Fitting an antibody to a Sulfurimonadaceae globin

How does an antibody grip a surface where acidic, basic and histidine side chains crowd among helices and loops? Polar groups that give up water need new partners, and nonpolar ones need a close fit. A globin domain-containing protein from Sulfurimonadaceae poses this problem to an antibody Fv. All structures and outcomes here are computed, and none is measured.

Target: MIPEEHFKNLQKSAPKVAENIHEITERTFTLLFDAHPELKVLFKDVSREYPREFGSAVLALSSLIDRPDKLQLFAVKFKAMHPSVSPEAFGFMFEALLRAMKQVMGLKALPKAINAWDAAITHFREHYL

Starting binder: VH: EVQLQQSGAELVKPGASVKLSCTASGFTFTKYAMHWVKQRPEQGLEWIGRIFPLDGDTKYDPKFQGKATITADTSSNTAYLQLSSLTSEDTAVYYCARGRNFFYWGQGTTLTVSS VL: DIVLTQSQKFMSTSVGDRVSVTCKASQNVLYDLAWYQQKPGQSPKALIYSAINRYSGVPDRFTGSGSGTDFTLTISNVQSEDLAEYFCQQFYKDPTTFGGGTKLEIK

In silico complex, binder last:
Amino acid sequence: MIPEEHFKNLQKSAPKVAENIHEITERTFTLLFDAHPELKVLFKDVSREYPREFGSAVLALSSLIDRPDKLQLFAVKFKAMHPSVSPEAFGFMFEALLRAMKQVMGLKALPKAINAWDAAITHFREHYL
Amino acid sequence: EVQLQQSGAELVKPGASVKLSCTASGFTFTKYAMHWVKQRPEQGLEWIGRIFPLDGDTKYDPKFQGKATITADTSSNTAYLQLSSLTSEDTAVYYCARGRNFFYWGQGTTLTVSS
Amino acid sequence: DIVLTQSQKFMSTSVGDRVSVTCKASQNVLYDLAWYQQKPGQSPKALIYSAINRYSGVPDRFTGSGSGTDFTLTISNVQSEDLAEYFCQQFYKDPTTFGGGTKLEIK
Repeated sequence: MIPEEHFKNLQKSAPKVAENIHEITERTFTLLFDAHPELKVLFKDVSREYPREFGSAVLALSSLIDRPDKLQLFAVKFKAMHPSVSPEAFGFMFEALLRAMKQVMGLKALPKAINAWDAAITHFREHYL
Repeated sequence: EVQLQQSGAELVKPGASVKLSCTASGFTFTKYAMHWVKQRPEQGLEWIGRIFPLDGDTKYDPKFQGKATITADTSSNTAYLQLSSLTSEDTAVYYCARGRNFFYWGQGTTLTVSS
Repeated sequence: DIVLTQSQKFMSTSVGDRVSVTCKASQNVLYDLAWYQQKPGQSPKALIYSAINRYSGVPDRFTGSGSGTDFTLTISNVQSEDLAEYFCQQFYKDPTTFGGGTKLEIK
């Protein structure tokens, strides 16, 4: 479980992340493939709806992070969205996601909100992925 | 480049304690769990436990509860495995590994418990 | 705990052959299974993640297959450097567990 302070800040920031989720998703993969062009091949098997599905999954994480039984099932679905992505590549993808949130939201990205998303993502990666 | 550098081989007496170390570089130490694995020739690989260095949260296989203590020092990016009340059953190679999927392994530390 | 059984402890083969190492889980682990190679005197090296995907740099003669409870690591066109012990590992449920290993000898 993540600390309650992070959970509250995650919930408070989720509506603003949702408003920007399309641009955050686009920026995430731009940043990821600029830094790690060799990782493109790992995403070759994703659906045509992958950008929308990824954005929805990021938002769903914020509502599921305090529910371990649902997180276990969510992790199965999350991995199935990008079945060839390696554990190391998930790490780079989440780093790019946090950077994209900062870049797209600018001054609206309060440090405590970014720290909350970082905590949720770290917990999900390390316990479920 | 991710690297896990483990401390050198140990020769210790039964009943003693030992503290093994694993120093990490090439990644943000506080963002990844550090795991410890025991290997004996005929027993294979056994997961001991892990620590999240940021908050010190630990989890152990029940077989190692009371035997093993895992700690971390975020100022030196080092995880530790302390083994107490050593017996011949603790003679093994001990590995540290980063993350749940064990892609990154240390080089191993040989512990010999000899009377 | 989820028990992983590698039924063959030793296998002997020749360069150029095809060999299959099996791993059976005591319960459904979906695709949350990894394969490792350990050469004498070395730490384990990760080969396969999510049951079927090769890590970068792993030769394409190594192939993972299966899901659920029955998994196979296949080595085609075996090379002399494939002399090693091969382990499966499940990370579906804590505690993570390992198979007992299969030692591959090259004649």

Numbering is sequential along each chain. Heavy-chain and light-chain residues belong to the binder. Each mutant is made from the running best, initially the starting binder, and compared with it.

Heavy-chain Arg50, in CDR-H2, only grazes target His127. What happens to predicted affinity when R50T is introduced?

Result: It rises, and R50T is carried forward. Thr50 makes no steady contact, but heavy-chain Leu54 now rests on target Ala119 and Thr122, and heavy-chain Arg100 gains a backbone hydrogen bond to target Glu126. Removing a long, charged side chain may let the neighboring loops settle.

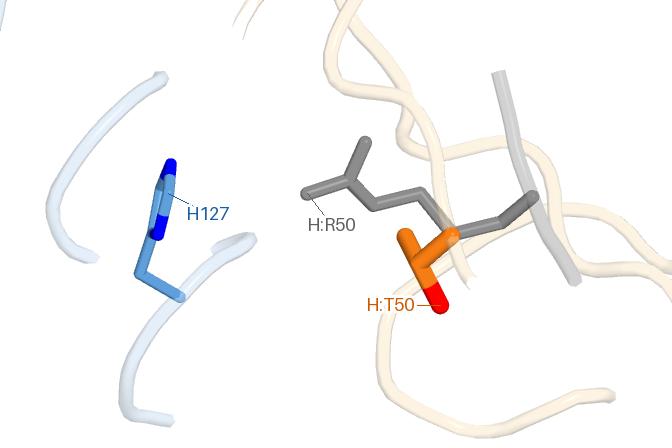
Heavy-chain R50T near target His127, with the old side chain gray, the new one orange and target residues blue. Each close-up shows one of several predicted models, with close polar atoms joined by dashes; the text counts only contacts that most of the models share.

Heavy-chain Ala33, in CDR-H1, hydrogen-bonds through its backbone to target Glu126. Heavy-chain Leu54 lies against target Ala119 and Thr122, and light-chain Tyr55 brushes target Pro87. How does a mutant with heavy-chain A33V and L54Y and light-chain Y55G compare with the running best?

Result: It is predicted to fall far short, with no reliable bound structure. Bulkier heavy-chain residues might crowd the target helix, but no single edit can be blamed.

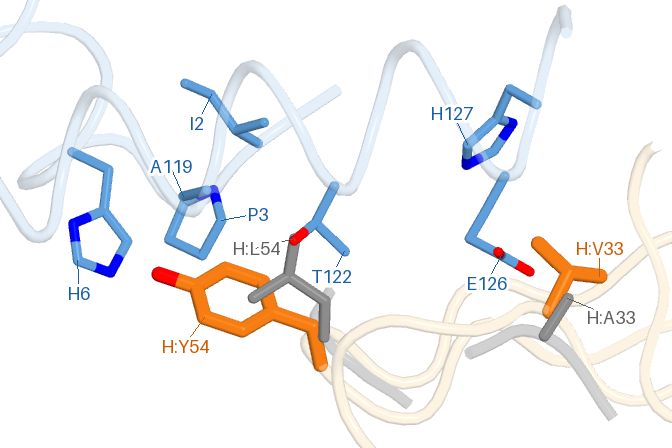
Heavy-chain L54Y and A33V laid onto the earlier pose, near target Ala119, Thr122, Glu126 and His127.

Heavy-chain Phe52, in CDR-H2, rests on target Glu126 and His127. Light-chain Tyr49, a framework residue, covers target Val85 to Pro87 and hydrogen-bonds to the backbone of Ser84 and Ser86. Light-chain Asn53 skims target Pro83 and Ser84. Should heavy-chain F52G with light-chain Y49N and N53E be a priority to make?

Result: No, predicted binding falls sharply, and the mutant cannot be placed with confidence. Losing two aromatic rings at once is a plausible cause.

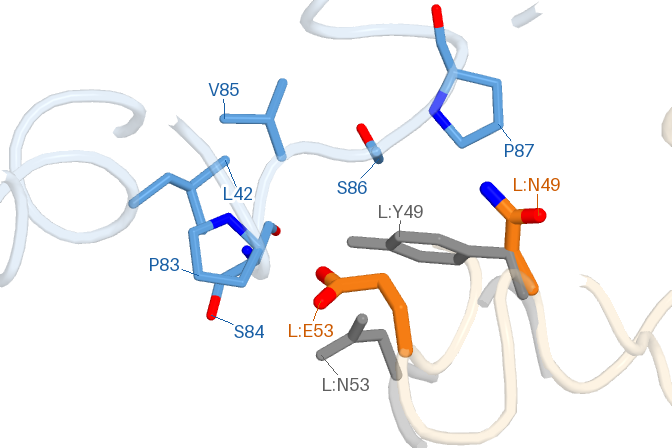
Light-chain Y49N and N53E laid onto the earlier pose, near target Pro83 to Pro87.

Heavy-chain Gly99, in CDR-H3, lightly touches target Glu126. Is the G99D mutant a weaker or stronger partner?

Result: Much weaker, the prediction suggests, and no dependable pose emerges. Aspartate probably adds bulk where there is little room, and brings a negative charge close to the target's glutamate.

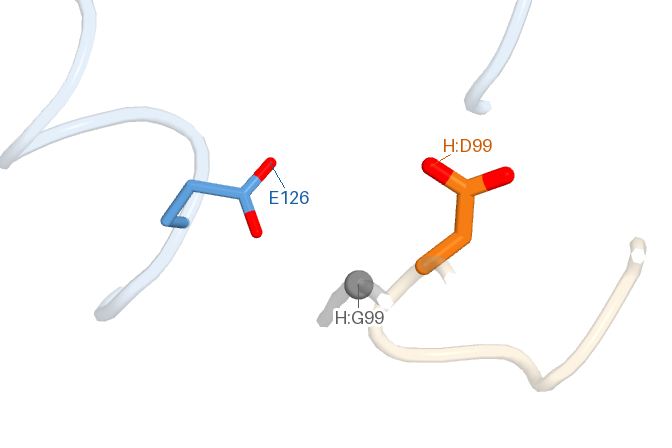
Heavy-chain G99D beside target Glu126.

Heavy-chain Asp55, in CDR-H2, makes only glancing contact with the target's first three residues, His123 and His127. What does D55E do to predicted affinity?

Result: Affinity rises in the model, and D55E joins the running best. Glu55 lies against both target histidines and hydrogen-bonds to each. The charge is unchanged, so the likely benefit is reach: one extra methylene brings the carboxylate to the rings.

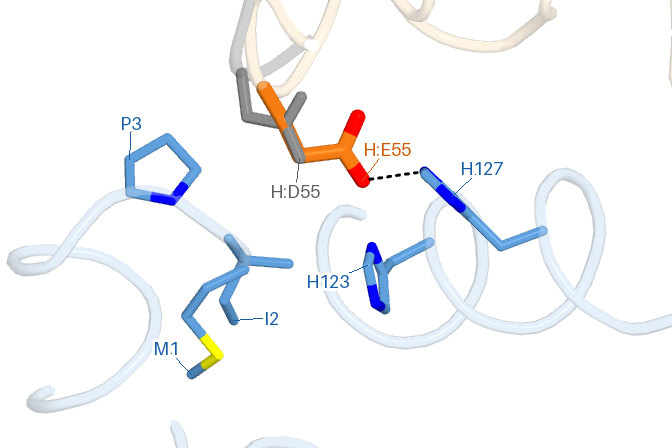
Heavy-chain D55E with target Met1, Ile2, Pro3, His123 and His127.

Heavy-chain Thr30 grazes target Thr122, heavy-chain Ala33 has its backbone bond to target Glu126, and light-chain Tyr55 brushes target Pro87. How do heavy-chain T30I and A33K with light-chain Y55R fare against the running best?

Result: The mutant is predicted to outperform it, and all three edits are kept. Lys33 retains the backbone bond and also lies against Glu126. Ile30 has no steady contact, and Arg55 just reaches target Glu88. Heavy-chain Lys31 and Phe52 both gain contact with target Thr122. Added positive charge near two glutamates may help, though neither new residue forms a salt bridge and the credit cannot be divided.

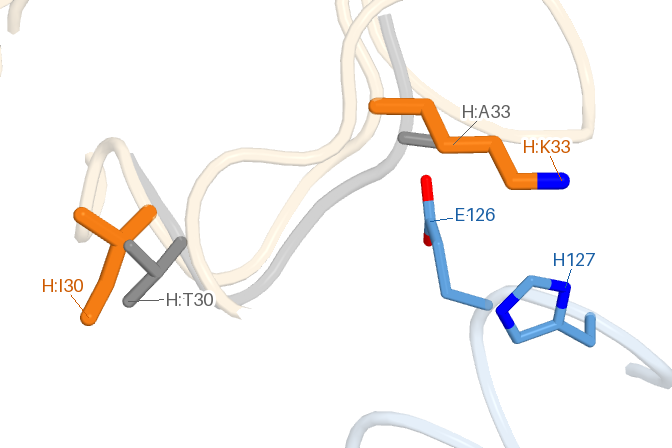
Heavy-chain A33K and T30I with target Glu126 and His127.

Light-chain Tyr49 now rests on target Ser86 and Pro87. Does Y49M deserve priority?

Result: No, computed binding drops steeply. Met49 holds no steady contact, heavy-chain Phe103 leaves target Pro87, and heavy-chain Arg100 loses its backbone bond to target Glu126. A flexible chain seems a poor substitute for a flat ring against proline.

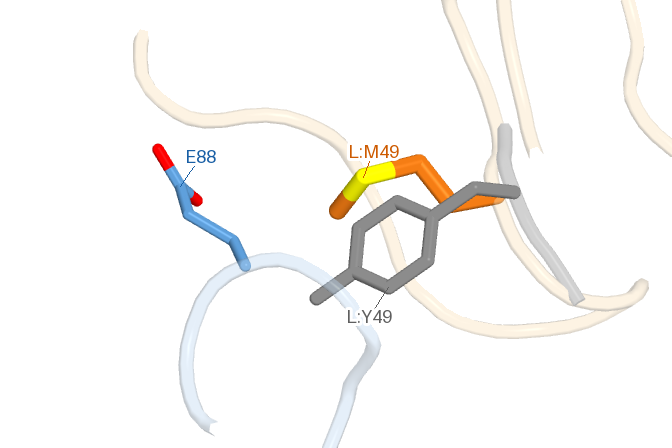
Light-chain Y49M near target Glu88, with the old binder laid onto the new pose.

Heavy-chain Lys33 engages target Glu126, heavy-chain Phe52 spans target Thr122, Glu126 and His127, and heavy-chain Tyr104 hydrogen-bonds to target Glu88. Do K33R, F52Y and Y104R together make a weaker or stronger partner?

Result: A far weaker one is predicted. Arg33 still hydrogen-bonds to Glu126, but Tyr52 touches only His127, and Arg104 finds no steady partner. Either loss could matter, and a positive charge evidently does not guarantee pairing with Glu88.

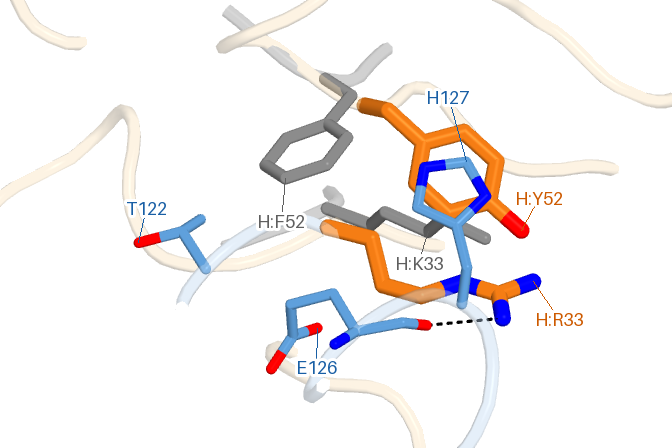
Heavy-chain F52Y and K33R with target Thr122, Glu126 and His127.

What happens to predicted affinity when heavy-chain Phe52, lying across target Thr122, Glu126 and His127, is changed alone by F52I?

Result: It falls a long way. Ile52 keeps only His127, and heavy-chain Glu55 loses a contact with target Met1. Being nonpolar is apparently not enough. Since tyrosine also lost Thr122 and Glu126, albeit alongside other edits, the fit may depend on phenylalanine's particular shape.

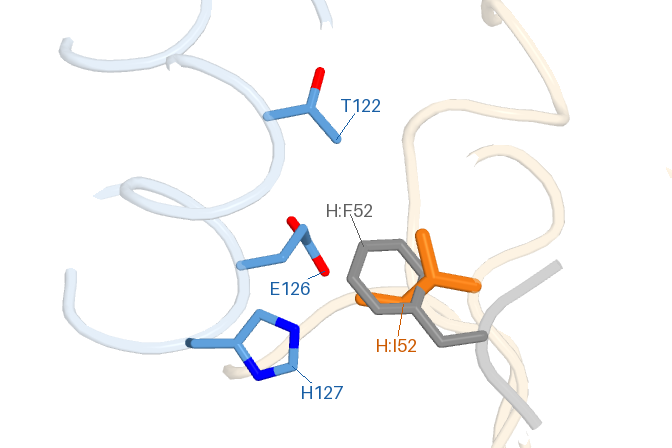
Heavy-chain F52I with target Thr122, Glu126 and His127.

Heavy-chain Lys31 forms a salt bridge with target Asp118, touches Thr122 and bonds through its backbone to Arg125. Heavy-chain Lys33 meets target Glu126, and heavy-chain Phe103 covers target Pro87 and Glu88. How does the K31F, K33F and F103I mutant compare with the running best?

Result: It falls well short in the prediction, without a trustworthy pose. Phenylalanine cannot form the salt bridge, and two greasy rings probably suit this charged patch poorly, though F103I may contribute.

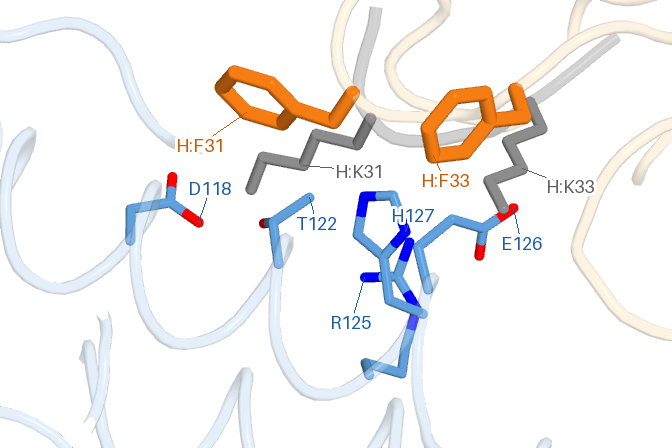
Heavy-chain K31F and K33F laid onto the earlier pose, near target Asp118, Thr122, Arg125 and Glu126.

Light-chain Tyr49 sits against target Ser86 and Pro87. Should Y49D be prioritized?

Result: No, predicted binding falls. Asp49 keeps Pro87 but loses Ser86. Heavy-chain Asn101 leaves target Pro87, while heavy-chain Arg100 lets go of target Glu126 and nears the like-charged target Lys79. As with methionine, removing the ring seems to unsettle CDR-H3.

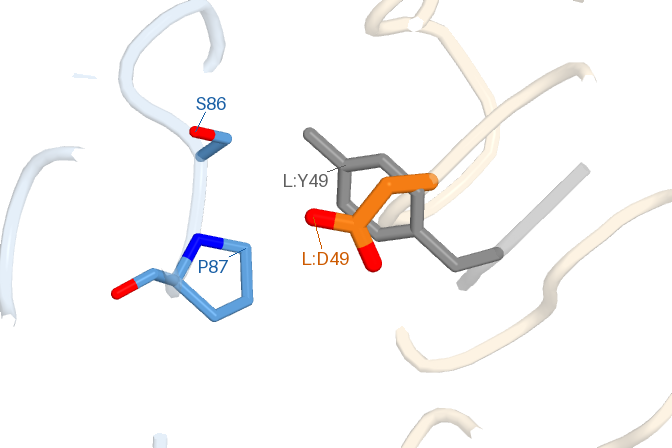
Light-chain Y49D with target Ser86 and Pro87.

Heavy-chain Lys31 pairs with target Asp118, heavy-chain Phe52 covers target Thr122, Glu126 and His127, and heavy-chain Leu54 meets target Ala119 and Thr122. Is the K31S, F52L and L54F mutant weaker or stronger?

Result: Much weaker, by prediction, and its placement is uncertain. Serine cannot supply the salt bridge, and leucine may fail as isoleucine did, but the edits are not separated.

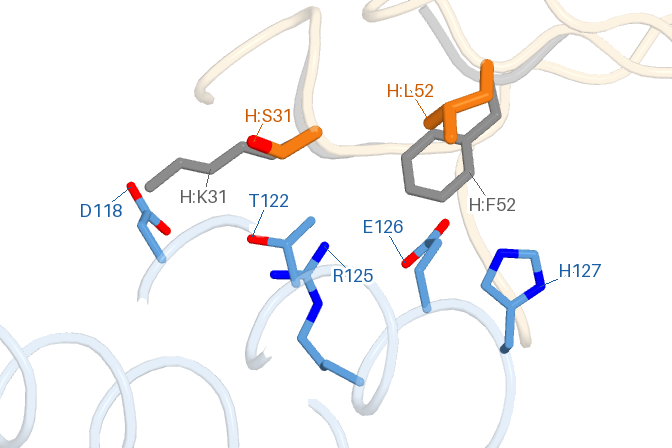
Heavy-chain K31S and F52L laid onto the earlier pose, near target Asp118, Thr122, Glu126 and His127.

Heavy-chain Phe103, in CDR-H3, lies over target Pro87 and Glu88. What happens to predicted affinity with F103Q?

Result: It falls. Gln103 merely grazes Pro87, heavy-chain Asn101 loses that proline, and heavy-chain Leu54 loses target Ala119. A polar amide probably cannot replace the ring's broad nonpolar face.

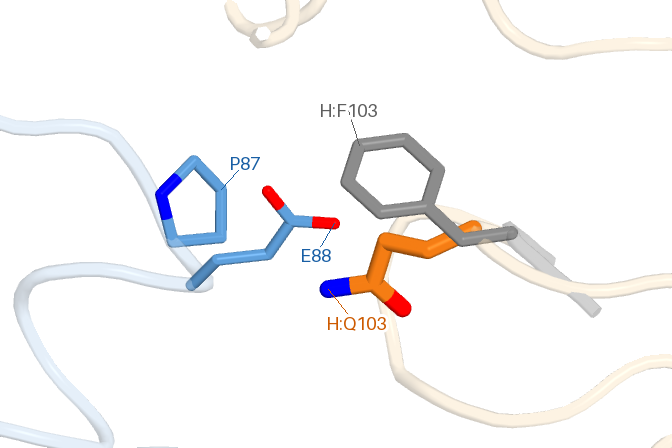
Heavy-chain F103Q with target Pro87 and Glu88.

Light-chain Leu30 and Ile52 have no steady target contact, unlike heavy-chain Phe103 on target Pro87 and Glu88. How does heavy-chain F103Q with light-chain L30N and I52S compare with the running best?

Result: It is predicted to fall short. Neither new light-chain residue engages the target. Gln103 now hydrogen-bonds to Glu88, but heavy-chain Tyr104 loses its own bond there. The mutant seems to trade one hydrogen bond for another while giving up the ring on Pro87.

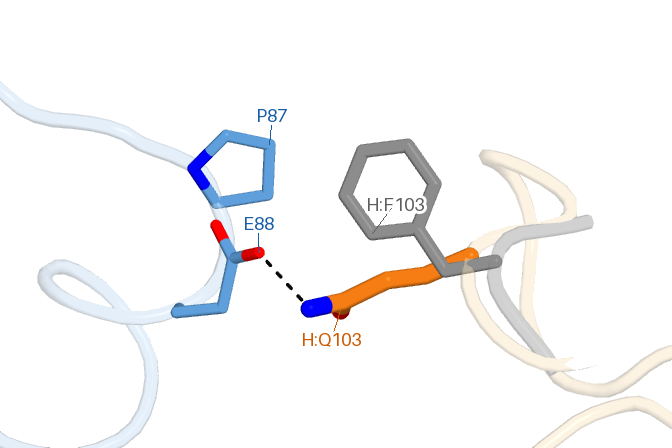
Heavy-chain F103Q in this combined mutant, with target Pro87 and Glu88.

The best design overall carries heavy-chain T30I, A33K, R50T and D55E and light-chain Y55R. Its predicted binding is far better than the starting binder's, and its interface is modelled with confidence.

Final binder: VH: EVQLQQSGAELVKPGASVKLSCTASGFTFIKYKMHWVKQRPEQGLEWIGTIFPLEGDTKYDPKFQGKATITADTSSNTAYLQLSSLTSEDTAVYYCARGRNFFYWGQGTTLTVSS VL: DIVLTQSQKFMSTSVGDRVSVTCKASQNVLYDLAWYQQKPGQSPKALIYSAINRRSGVPDRFTGSGSGTDFTLTISNVQSEDLAEYFCQQFYKDPTTFGGGTKLEIK

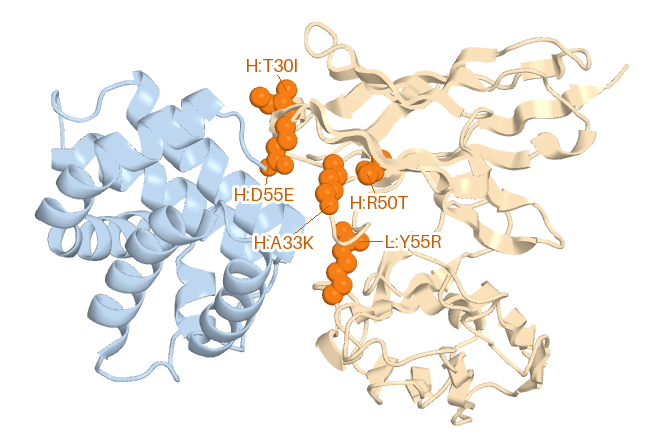
The final complex, with the target pale blue, the binder pale orange and side chains that differ from the start as orange spheres.

What does this target want? Along its C-terminal helix, the predictions favor phenylalanine at heavy-chain 52, a small residue such as threonine at heavy-chain 50, and a glutamate at heavy-chain 55 long enough to reach target His123 and His127. The favored design also has heavy-chain Lys31 paired with target Asp118, Leu54 on target Ala119 and Thr122, and Lys33 and Arg100 against target Glu126, although none of these is tested alone.

Around target Pro87, the predictions favor aromatic rings at light-chain 49 and heavy-chain 103, with heavy-chain Tyr104 bonding to target Glu88 nearby. They argue against exchanging those rings or heavy-chain Phe52 for aliphatic or polar side chains, and against replacing heavy-chain Gly99 with an acid beside target Glu126.